# Designing a minibinder for a Capnocytophaga excisionase family protein

The target is an excisionase family DNA binding protein from Capnocytophaga.

Target sequence: MENISIVQNQTLEHILKKMDKLEVMIKDLRARRGQEMLTHKEVQMLLKCSRNKLEDLVRDGFIKKIQPDGKGKKVLFKRSEIEQYIENNEKIGSSKYYIPKTGASC

Starting binder: SPHMFIRPPRPNGDGTATMGLYVQPKPNEPDDYYEATGPLSADGVTFRLRIPREYAEEARRRIAAREKGATARVVPDDDPDYAIVIITFPP

Folding the sequences together gives this model.
Amino acid sequence: MENISIVQNQTLEHILKKMDKLEVMIKDLRARRGQEMLTHKEVQMLLKCSRNKLEDLVRDGFIKKIQPDGKGKKVLFKRSEIEQYIENNEKIGSSKYYIPKTGASC
Amino acid sequence: SPHMFIRPPRPNGDGTATMGLYVQPKPNEPDDYYEATGPLSADGVTFRLRIPREYAEEARRRIAAREKGATARVVPDDDPDYAIVIITFPP
């Protein structure tokens, strides 16, 4: 016994499976992007901030720098660190009240 | 020619100091940053910066000219695209 209701359910189930696959793909792409290393120059461009501002953010503990190749070499940042900073700033509505990563949790 | 800005040594509070070098490859562009840490002593502090080879001599010259009492020399790096600038600041 075939009817329109059976065909509509099969179409809906196919769409939902495609959405699940897309969600998995999006999560994987975001994870890979978050592991990307950014230079000081790239972070300045991404945040549209000055050299001194980025220095202040690092010094005050809002963004963590890394030197994966050792001291005396190029300073880098993990993209996920920068994206976390942006997200924290948006949640506060660009307020000056957000918690530094190196400070005590409140 | 690239613009360079030197961050002179700052004590870290643990018996070491940190210095940095900003390199702006083109005018009006953001810059890359290189940072080194060295032990403080009564005789001063020595740093080893590993930077692209094309910038090494200008960095040496600028440090020698602009930082009072500082000395600098360039030594080769294992990677031919880089060089090491050895910088000594007096106490």
């Amino acid at each position: 016994m075939e009817n329109i209701s059976i065909v509509q359910n099969q179409t809906l189930e196919h769409i939902l499976k495609k959405m699940d696959k897309l969600e998995v793909m999006i999560k994987d792409l975001r994870a890979r992007r978050g592991q990307e290393m950014l230079t000081h120059k790239e972070v300045q461009m991404l945040l549209k901030c000055s050299r001194n501002k980025l220095e202040d953010l690092v010094r005050d503990g809002f963004i963590k720098k890394i030197q994966p190749d050792g001291k005396g070499k190029k300073v880098l940042f993990k993209r996920s660190e920068i994206e976390q900073y942006i997200e924290n700033n948006e949640k506060i509505g660009s307020s000056k009240y957000y918690i530094p990563k190196t400070g005590a949790s409140c | 020619s690239p613009h360079m800005f030197i961050r002179p040594p700052r004590p870290n509070g643990d018996g070491t100091a940190t210095m940095g070098l900003y390199v702006q490859p083109k005018p009006n562009e953001p810059d890359d940053y290189y940072e080194a840490t060295g032990p403080l002593s009564a005789d001063g502090v020595t740093f080893r910066l590993r930077i692209p080879r094309e910038y090494a001599e200008e960095a040496r010259r600028r440090i020698a000219a602009r930082e009072k009492g500082a000395t600098a020399r360039v030594v080769p790096d294992d990677d031919p695209d880089y060089a090491i600038v050895i910088i000594t600041f007096p106490p």

All structures and binding effects described here come from computation, and none has been measured.

## The acidic loop and the start of strand 3

The starting binder is our first template, the design that each step modifies and is compared with. Its D31 forms a salt bridge with target R51 and hydrogen bonds with K41 and Q44, while its D32 lies along target K74 and pairs with that charge. Do D31E and D32R together reduce binding?

Yes, they are predicted to reduce it, and the variant cannot be placed reliably on the target. D32R is the natural suspect because it puts a positive charge beside a lysine, but this step cannot separate the two replacements.

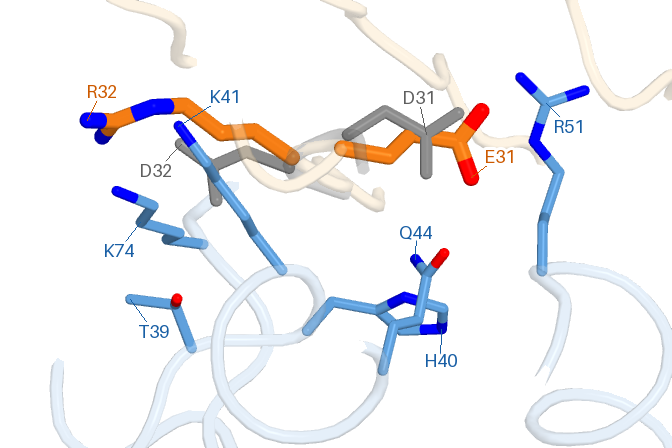
D31E and D32R overlaid on the template's pose near target K41, Q44, R51 and K74, with old side chains in gray, new ones in orange and target residues in blue. Here and below, any dashes link polar atoms that lie close in one sampled model; a bond that most other predictions lack is treated as absent in the text.

Consider E29Y with Y34M. Binder E29 makes a salt bridge with target K41, and binder Y34 rests against target K74. Does the pair raise, lower or preserve binding?

It lowers predicted binding, and no dependable complex emerges. The variant gives up both a charge pair and an aromatic ring, and either loss could matter.

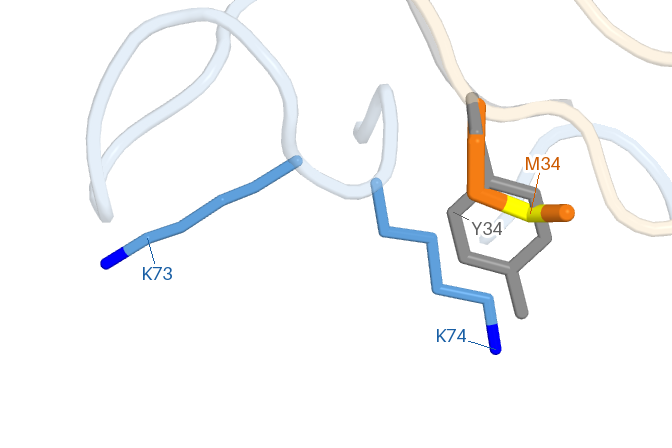
Y34M overlaid on the template's pose beside target K73 and K74.

## The binder's tyrosines

Binder Y22, on strand 2, nestles against target H40, R51 and E55 and hydrogen bonds to E55. Binder L49, on strand 4, only grazes target G72. Is Y22W with L49M likely to be harmful?

Yes, the prediction is for weaker binding, with the binder's position uncertain. Y22 has much more contact to lose than L49, so the bulkier tryptophan is the likelier cause, though it is not tested alone here.

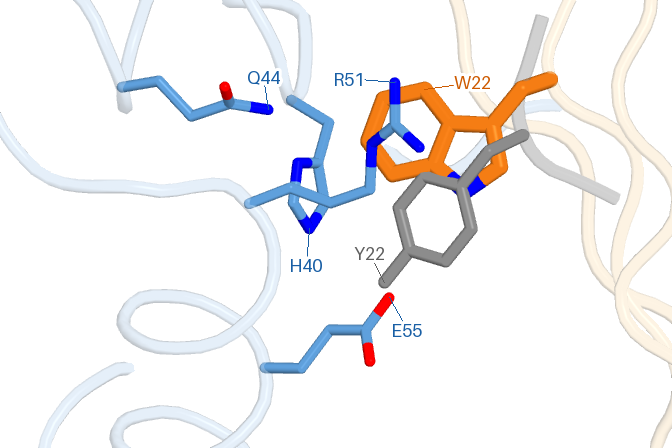
Y22W among target H40, Q44, R51 and E55.

Does Y34N, which replaces the binder ring lying against target K74, reduce binding?

Yes, computed binding falls, and the model finds no convincing way to dock the variant. A tyrosine offers a broad face for the hydrocarbon stretch of a lysine to lie on. A small, polar asparagine probably cannot supply that, and it is also less suited to a strand.

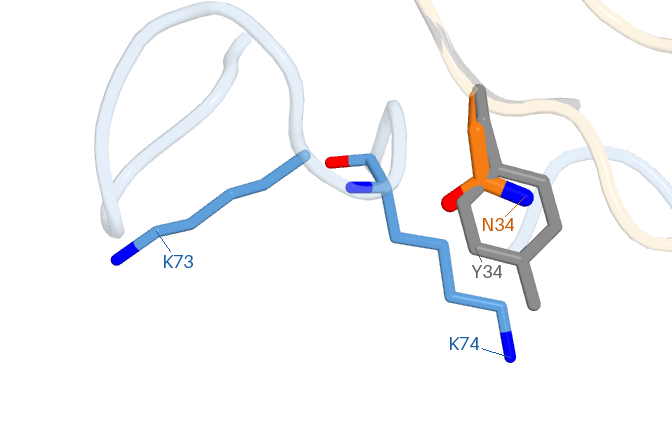
Y34N superimposed on the template's pose next to target K73 and K74.

Consider Y22R alone, at the binder position that touches target H40, R51 and E55. Does it raise, lower or preserve binding?

It lowers it in the model, again without a trustworthy pose. Arginine could in principle pair with E55, but it would also sit near the positive R51 and would lack the tyrosine ring. This mixed site seems to need more than a charge that suits one neighbor.

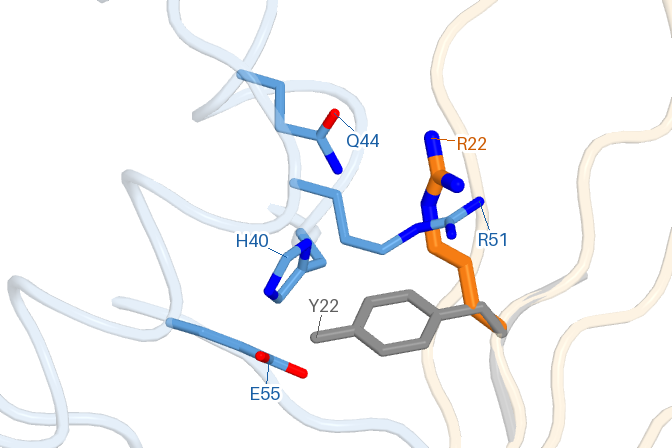
Y22R superimposed on the template's pose among target H40, Q44, R51 and E55.

## The acids at positions 31 and 35

Binder E35 forms a salt bridge with target K65, and its backbone hydrogen bonds to Q67, G72 and K73. Binder D31 holds target K41, Q44 and R51. Is D31E with E35D likely to be harmful?

No, it is predicted to be strongly beneficial, and this variant becomes the template. D35 keeps the K65 salt bridge and the backbone bonds to G72 and K73, adds a side-chain hydrogen bond to Q67, and touches V75. E31 retains only the R51 salt bridge.

The rest of the interface shifts too. Binder R10 gains a salt bridge with target D56, and binder Y34 reaches target K73. Binder E29 and P30 let go of target K41, and binder F5 draws back from target R51. The shorter acid at 35 may seat strand 3 more snugly against the target's loop, but neither replacement can take the credit alone.

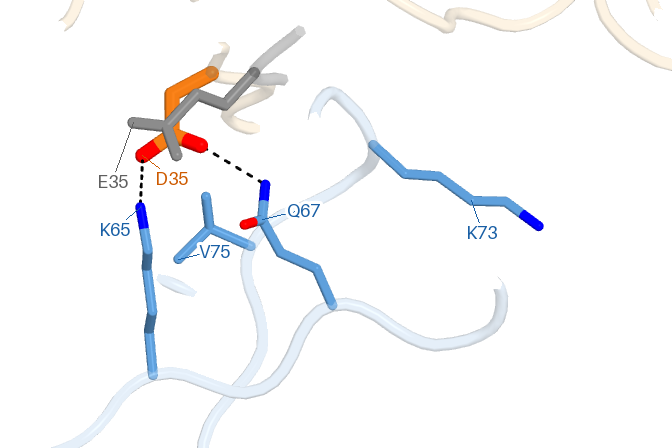
E35D with target K65, Q67, K73 and V75.

The binder's new D35 engages target K65, Q67, G72, K73 and V75, whereas its neighbor A36 just brushes G72. Do D35A and A36R reduce binding?

Yes, the predicted drop is large, and the complex is no longer well defined. Alanine can form neither the salt bridge nor the side-chain hydrogen bond, and arginine brings positive charge toward a loop rich in lysines. Both could contribute.

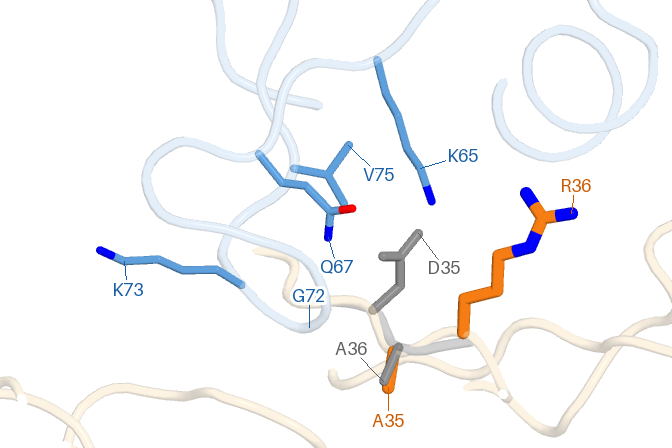
D35A and A36R laid onto the template's pose near target K65, Q67, G72, K73 and V75.

## The rim of the interface

Consider F5Y on binder strand 1, where the phenylalanine now has only glancing contact with target R51. Does it raise, lower or preserve binding?

It roughly preserves predicted binding, and the template keeps F5. The tyrosine skims R51 in the same way, so its added hydroxyl appears to find nothing useful to do.

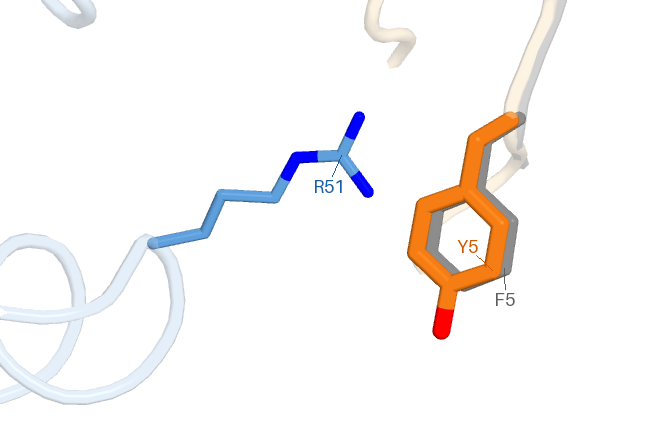
F5Y beside target R51.

Binder L49 sits at the very edge of target G72. Is L49Y likely to be harmful?

Yes, binding is expected to weaken. The tyrosine has the same faint contact with G72, so the contacts do not explain the loss. The larger ring may fit less well within the binder itself.

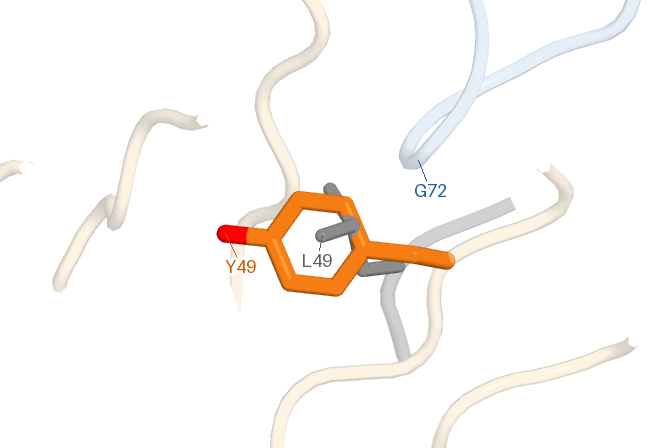
L49Y near target G72.

Binder F5 skims target R51, and P91, the binder's last residue, has no lasting contact with the target. Do F5I and P91A reduce binding?

No, they increase it in the prediction, and both join the template. I5 still only skims R51 and A91 stays clear of the interface, so no new contact accounts for the gain. Isoleucine favors strands and might steady strand 1, but the benefit could come from either replacement.

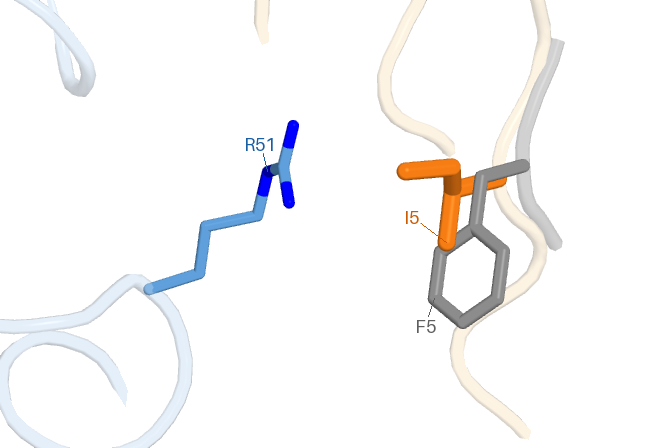
F5I beside target R51.

## Facing the target's helices

Consider E31R with D77T. Binder E31 forms a salt bridge with target R51, while binder D77 lies in a loop with no regular target contact. Does the pair raise, lower or preserve binding?

It sharply lowers computed binding and leaves the binder without a credible docking position. Reversing the charge at 31 would turn attraction to R51 into repulsion. That is the simplest explanation, although an effect of D77T cannot be excluded.

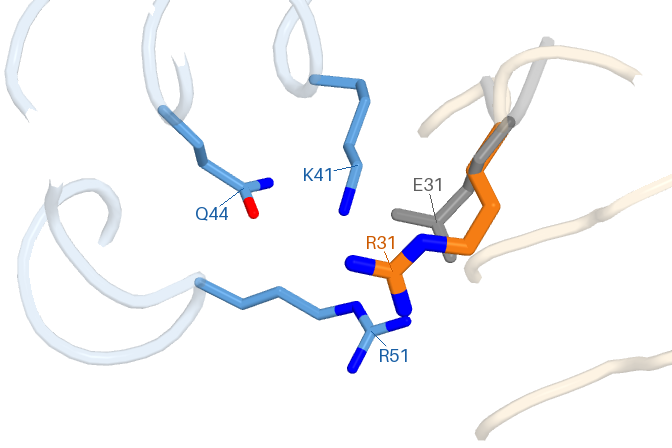
E31R laid onto the template's pose near target K41, Q44 and R51.

Binder R7 hydrogen bonds to target N52 and forms a salt bridge with E55. Binder Y22 also bonds to E55 while leaning on H40 and R51. Is R7K with Y22R likely to be harmful?

Yes, very harmful by the prediction, with no reliable pose. Y22R already weakened the starting design on its own and may be enough to explain this. Lysine keeps the charge at 7 but has less capacity for hydrogen bonding than arginine, and whether that matters remains open.

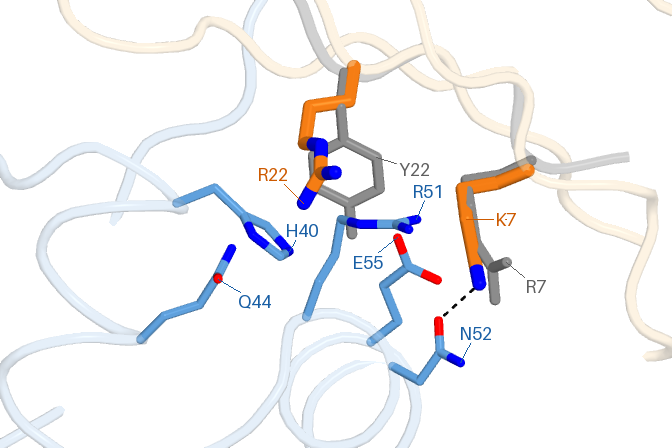
R7K and Y22R among target H40, Q44, R51, N52 and E55.

## Strand 6 and the binding face

Binder I84, on strand 6, makes no consistent contact with the target. Does I84T reduce binding?

No, modelled binding increases, and T84 is carried into the template. The threonine does not engage the target either. Elsewhere, binder Y33 loses a contact with target E55, and binder R50 comes close to the like-charged target K73. Neither shift is obviously helpful, so the gain is unexplained and may be an indirect effect on the binder's sheet.

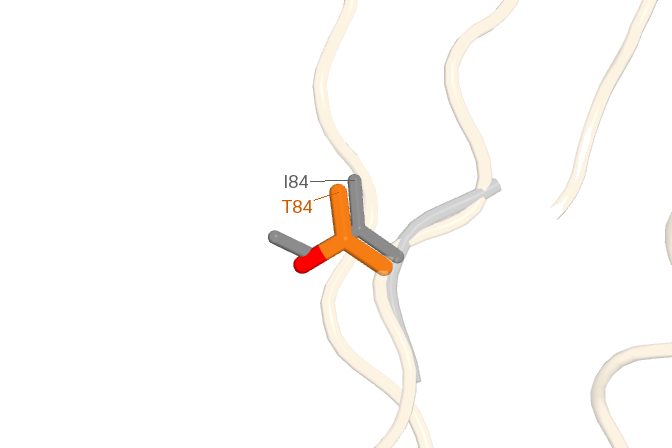
I84T, with no target residue close enough to be drawn.

Consider Y22W by itself, replacing the binder tyrosine that lies against target H40 and R51 and hydrogen bonds to E55. Does it raise, lower or preserve binding?

It lowers predicted binding by a wide margin. Yet W22 still touches H40 and R51 and still bonds to E55, so the contacts alone give no reason. With arginine also disfavored, the site seems to depend on tyrosine's particular size and geometry.

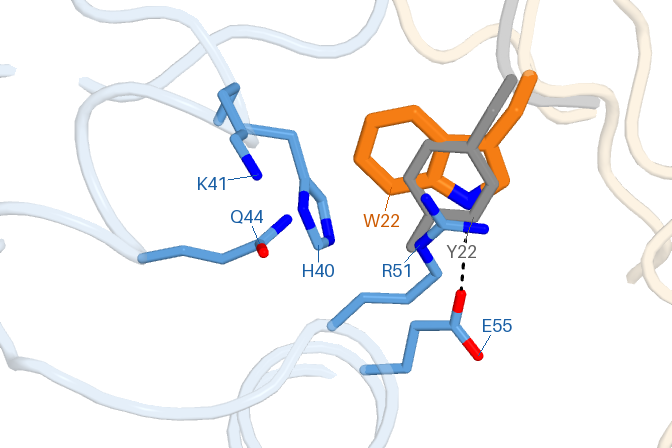
Y22W among target H40, K41, Q44, R51 and E55.

## Strand 3 and the lysine-rich loop

Binder D32 rests against target K74 and forms a salt bridge with it. Is D32Q likely to be harmful?

Yes, a large loss is predicted, and the variant has no convincing bound position. Glutamine is polar but longer and uncharged, so the salt bridge appears to be important. This fits the earlier loss with D32R, especially as its partner in that step, D31E, now sits in the template.

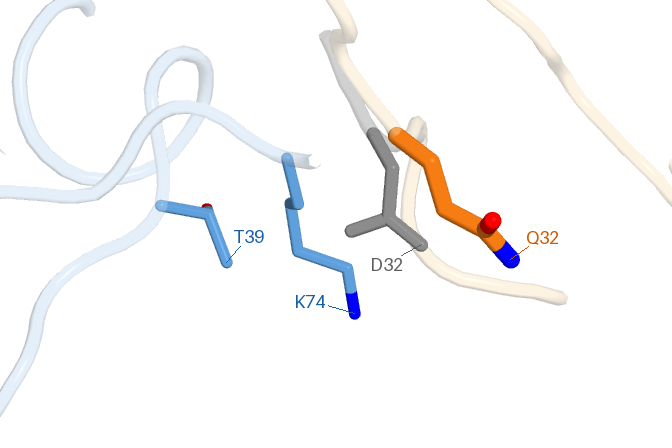
D32Q overlaid on the template's pose near target T39 and K74.

Binder D35 pairs with target K65, hydrogen bonds to Q67 and touches V75. Does D35G reduce binding?

Yes, it greatly reduces computed binding, and the pose becomes uncertain. Glycine removes the acidic side chain and may also loosen the strand. Taken with the loss in the variant carrying D35A, this suggests that the position needs an acid.

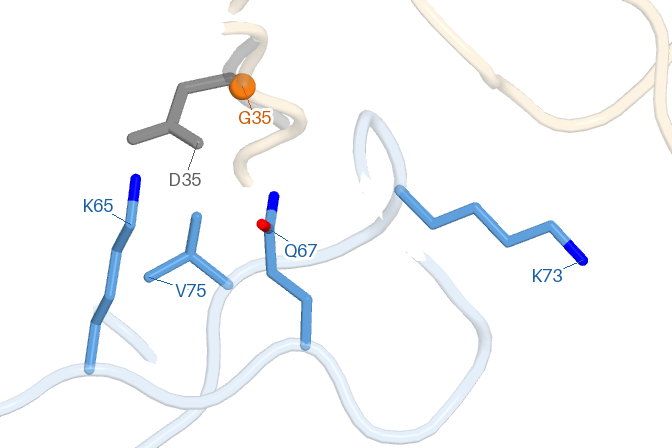
D35G overlaid on the template's pose near target K65, Q67, K73 and V75.

## What this target wants from a binder

The best design carries F5I, D31E, E35D, I84T and P91A. It is predicted to bind far better than the starting binder, with a confidently modelled interface.

Final binder: SPHMIIRPPRPNGDGTATMGLYVQPKPNEPEDYYDATGPLSADGVTFRLRIPREYAEEARRRIAAREKGATARVVPDDDPDYATVIITFPA

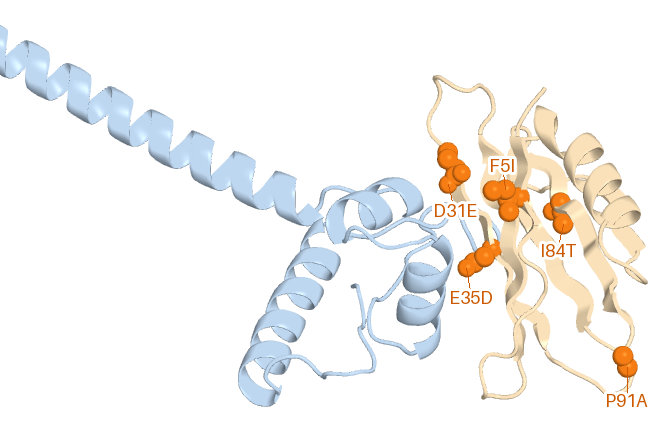
The final complex, with the target in pale blue, the binder in pale orange and side chains that differ from the start as orange spheres.

The predictions favor a row of binder acids facing the target's positive charges: E31 for R51, D32 for K74, and D35 for K65 and Q67. The evidence is most direct at 32 and 35, where single neutral replacements are very costly. The choice of glutamate at 31 and aspartate at 35 is supported as a pair.

They also favor tyrosine at binder position 22, against target H40, R51 and E55, and at 34, against target K73 and K74. Binder Y33 touches target H40 and pairs its backbone with V75, while binder R7 and R10 meet the target's E55 and D56. Binder R50, D79 and Y82 gather around target K73. These supporting residues are not tested individually, so their importance is inferred from the model.

The changes to avoid, according to the predictions, are removing or reversing the charges at 31, 32 and 35, tryptophan or arginine at 22, asparagine at 34 and tyrosine at 49. Position 5 tolerates several large side chains, and the gains from I84T and from F5I with P91A suggest that positions at or beyond the rim are worth exploring.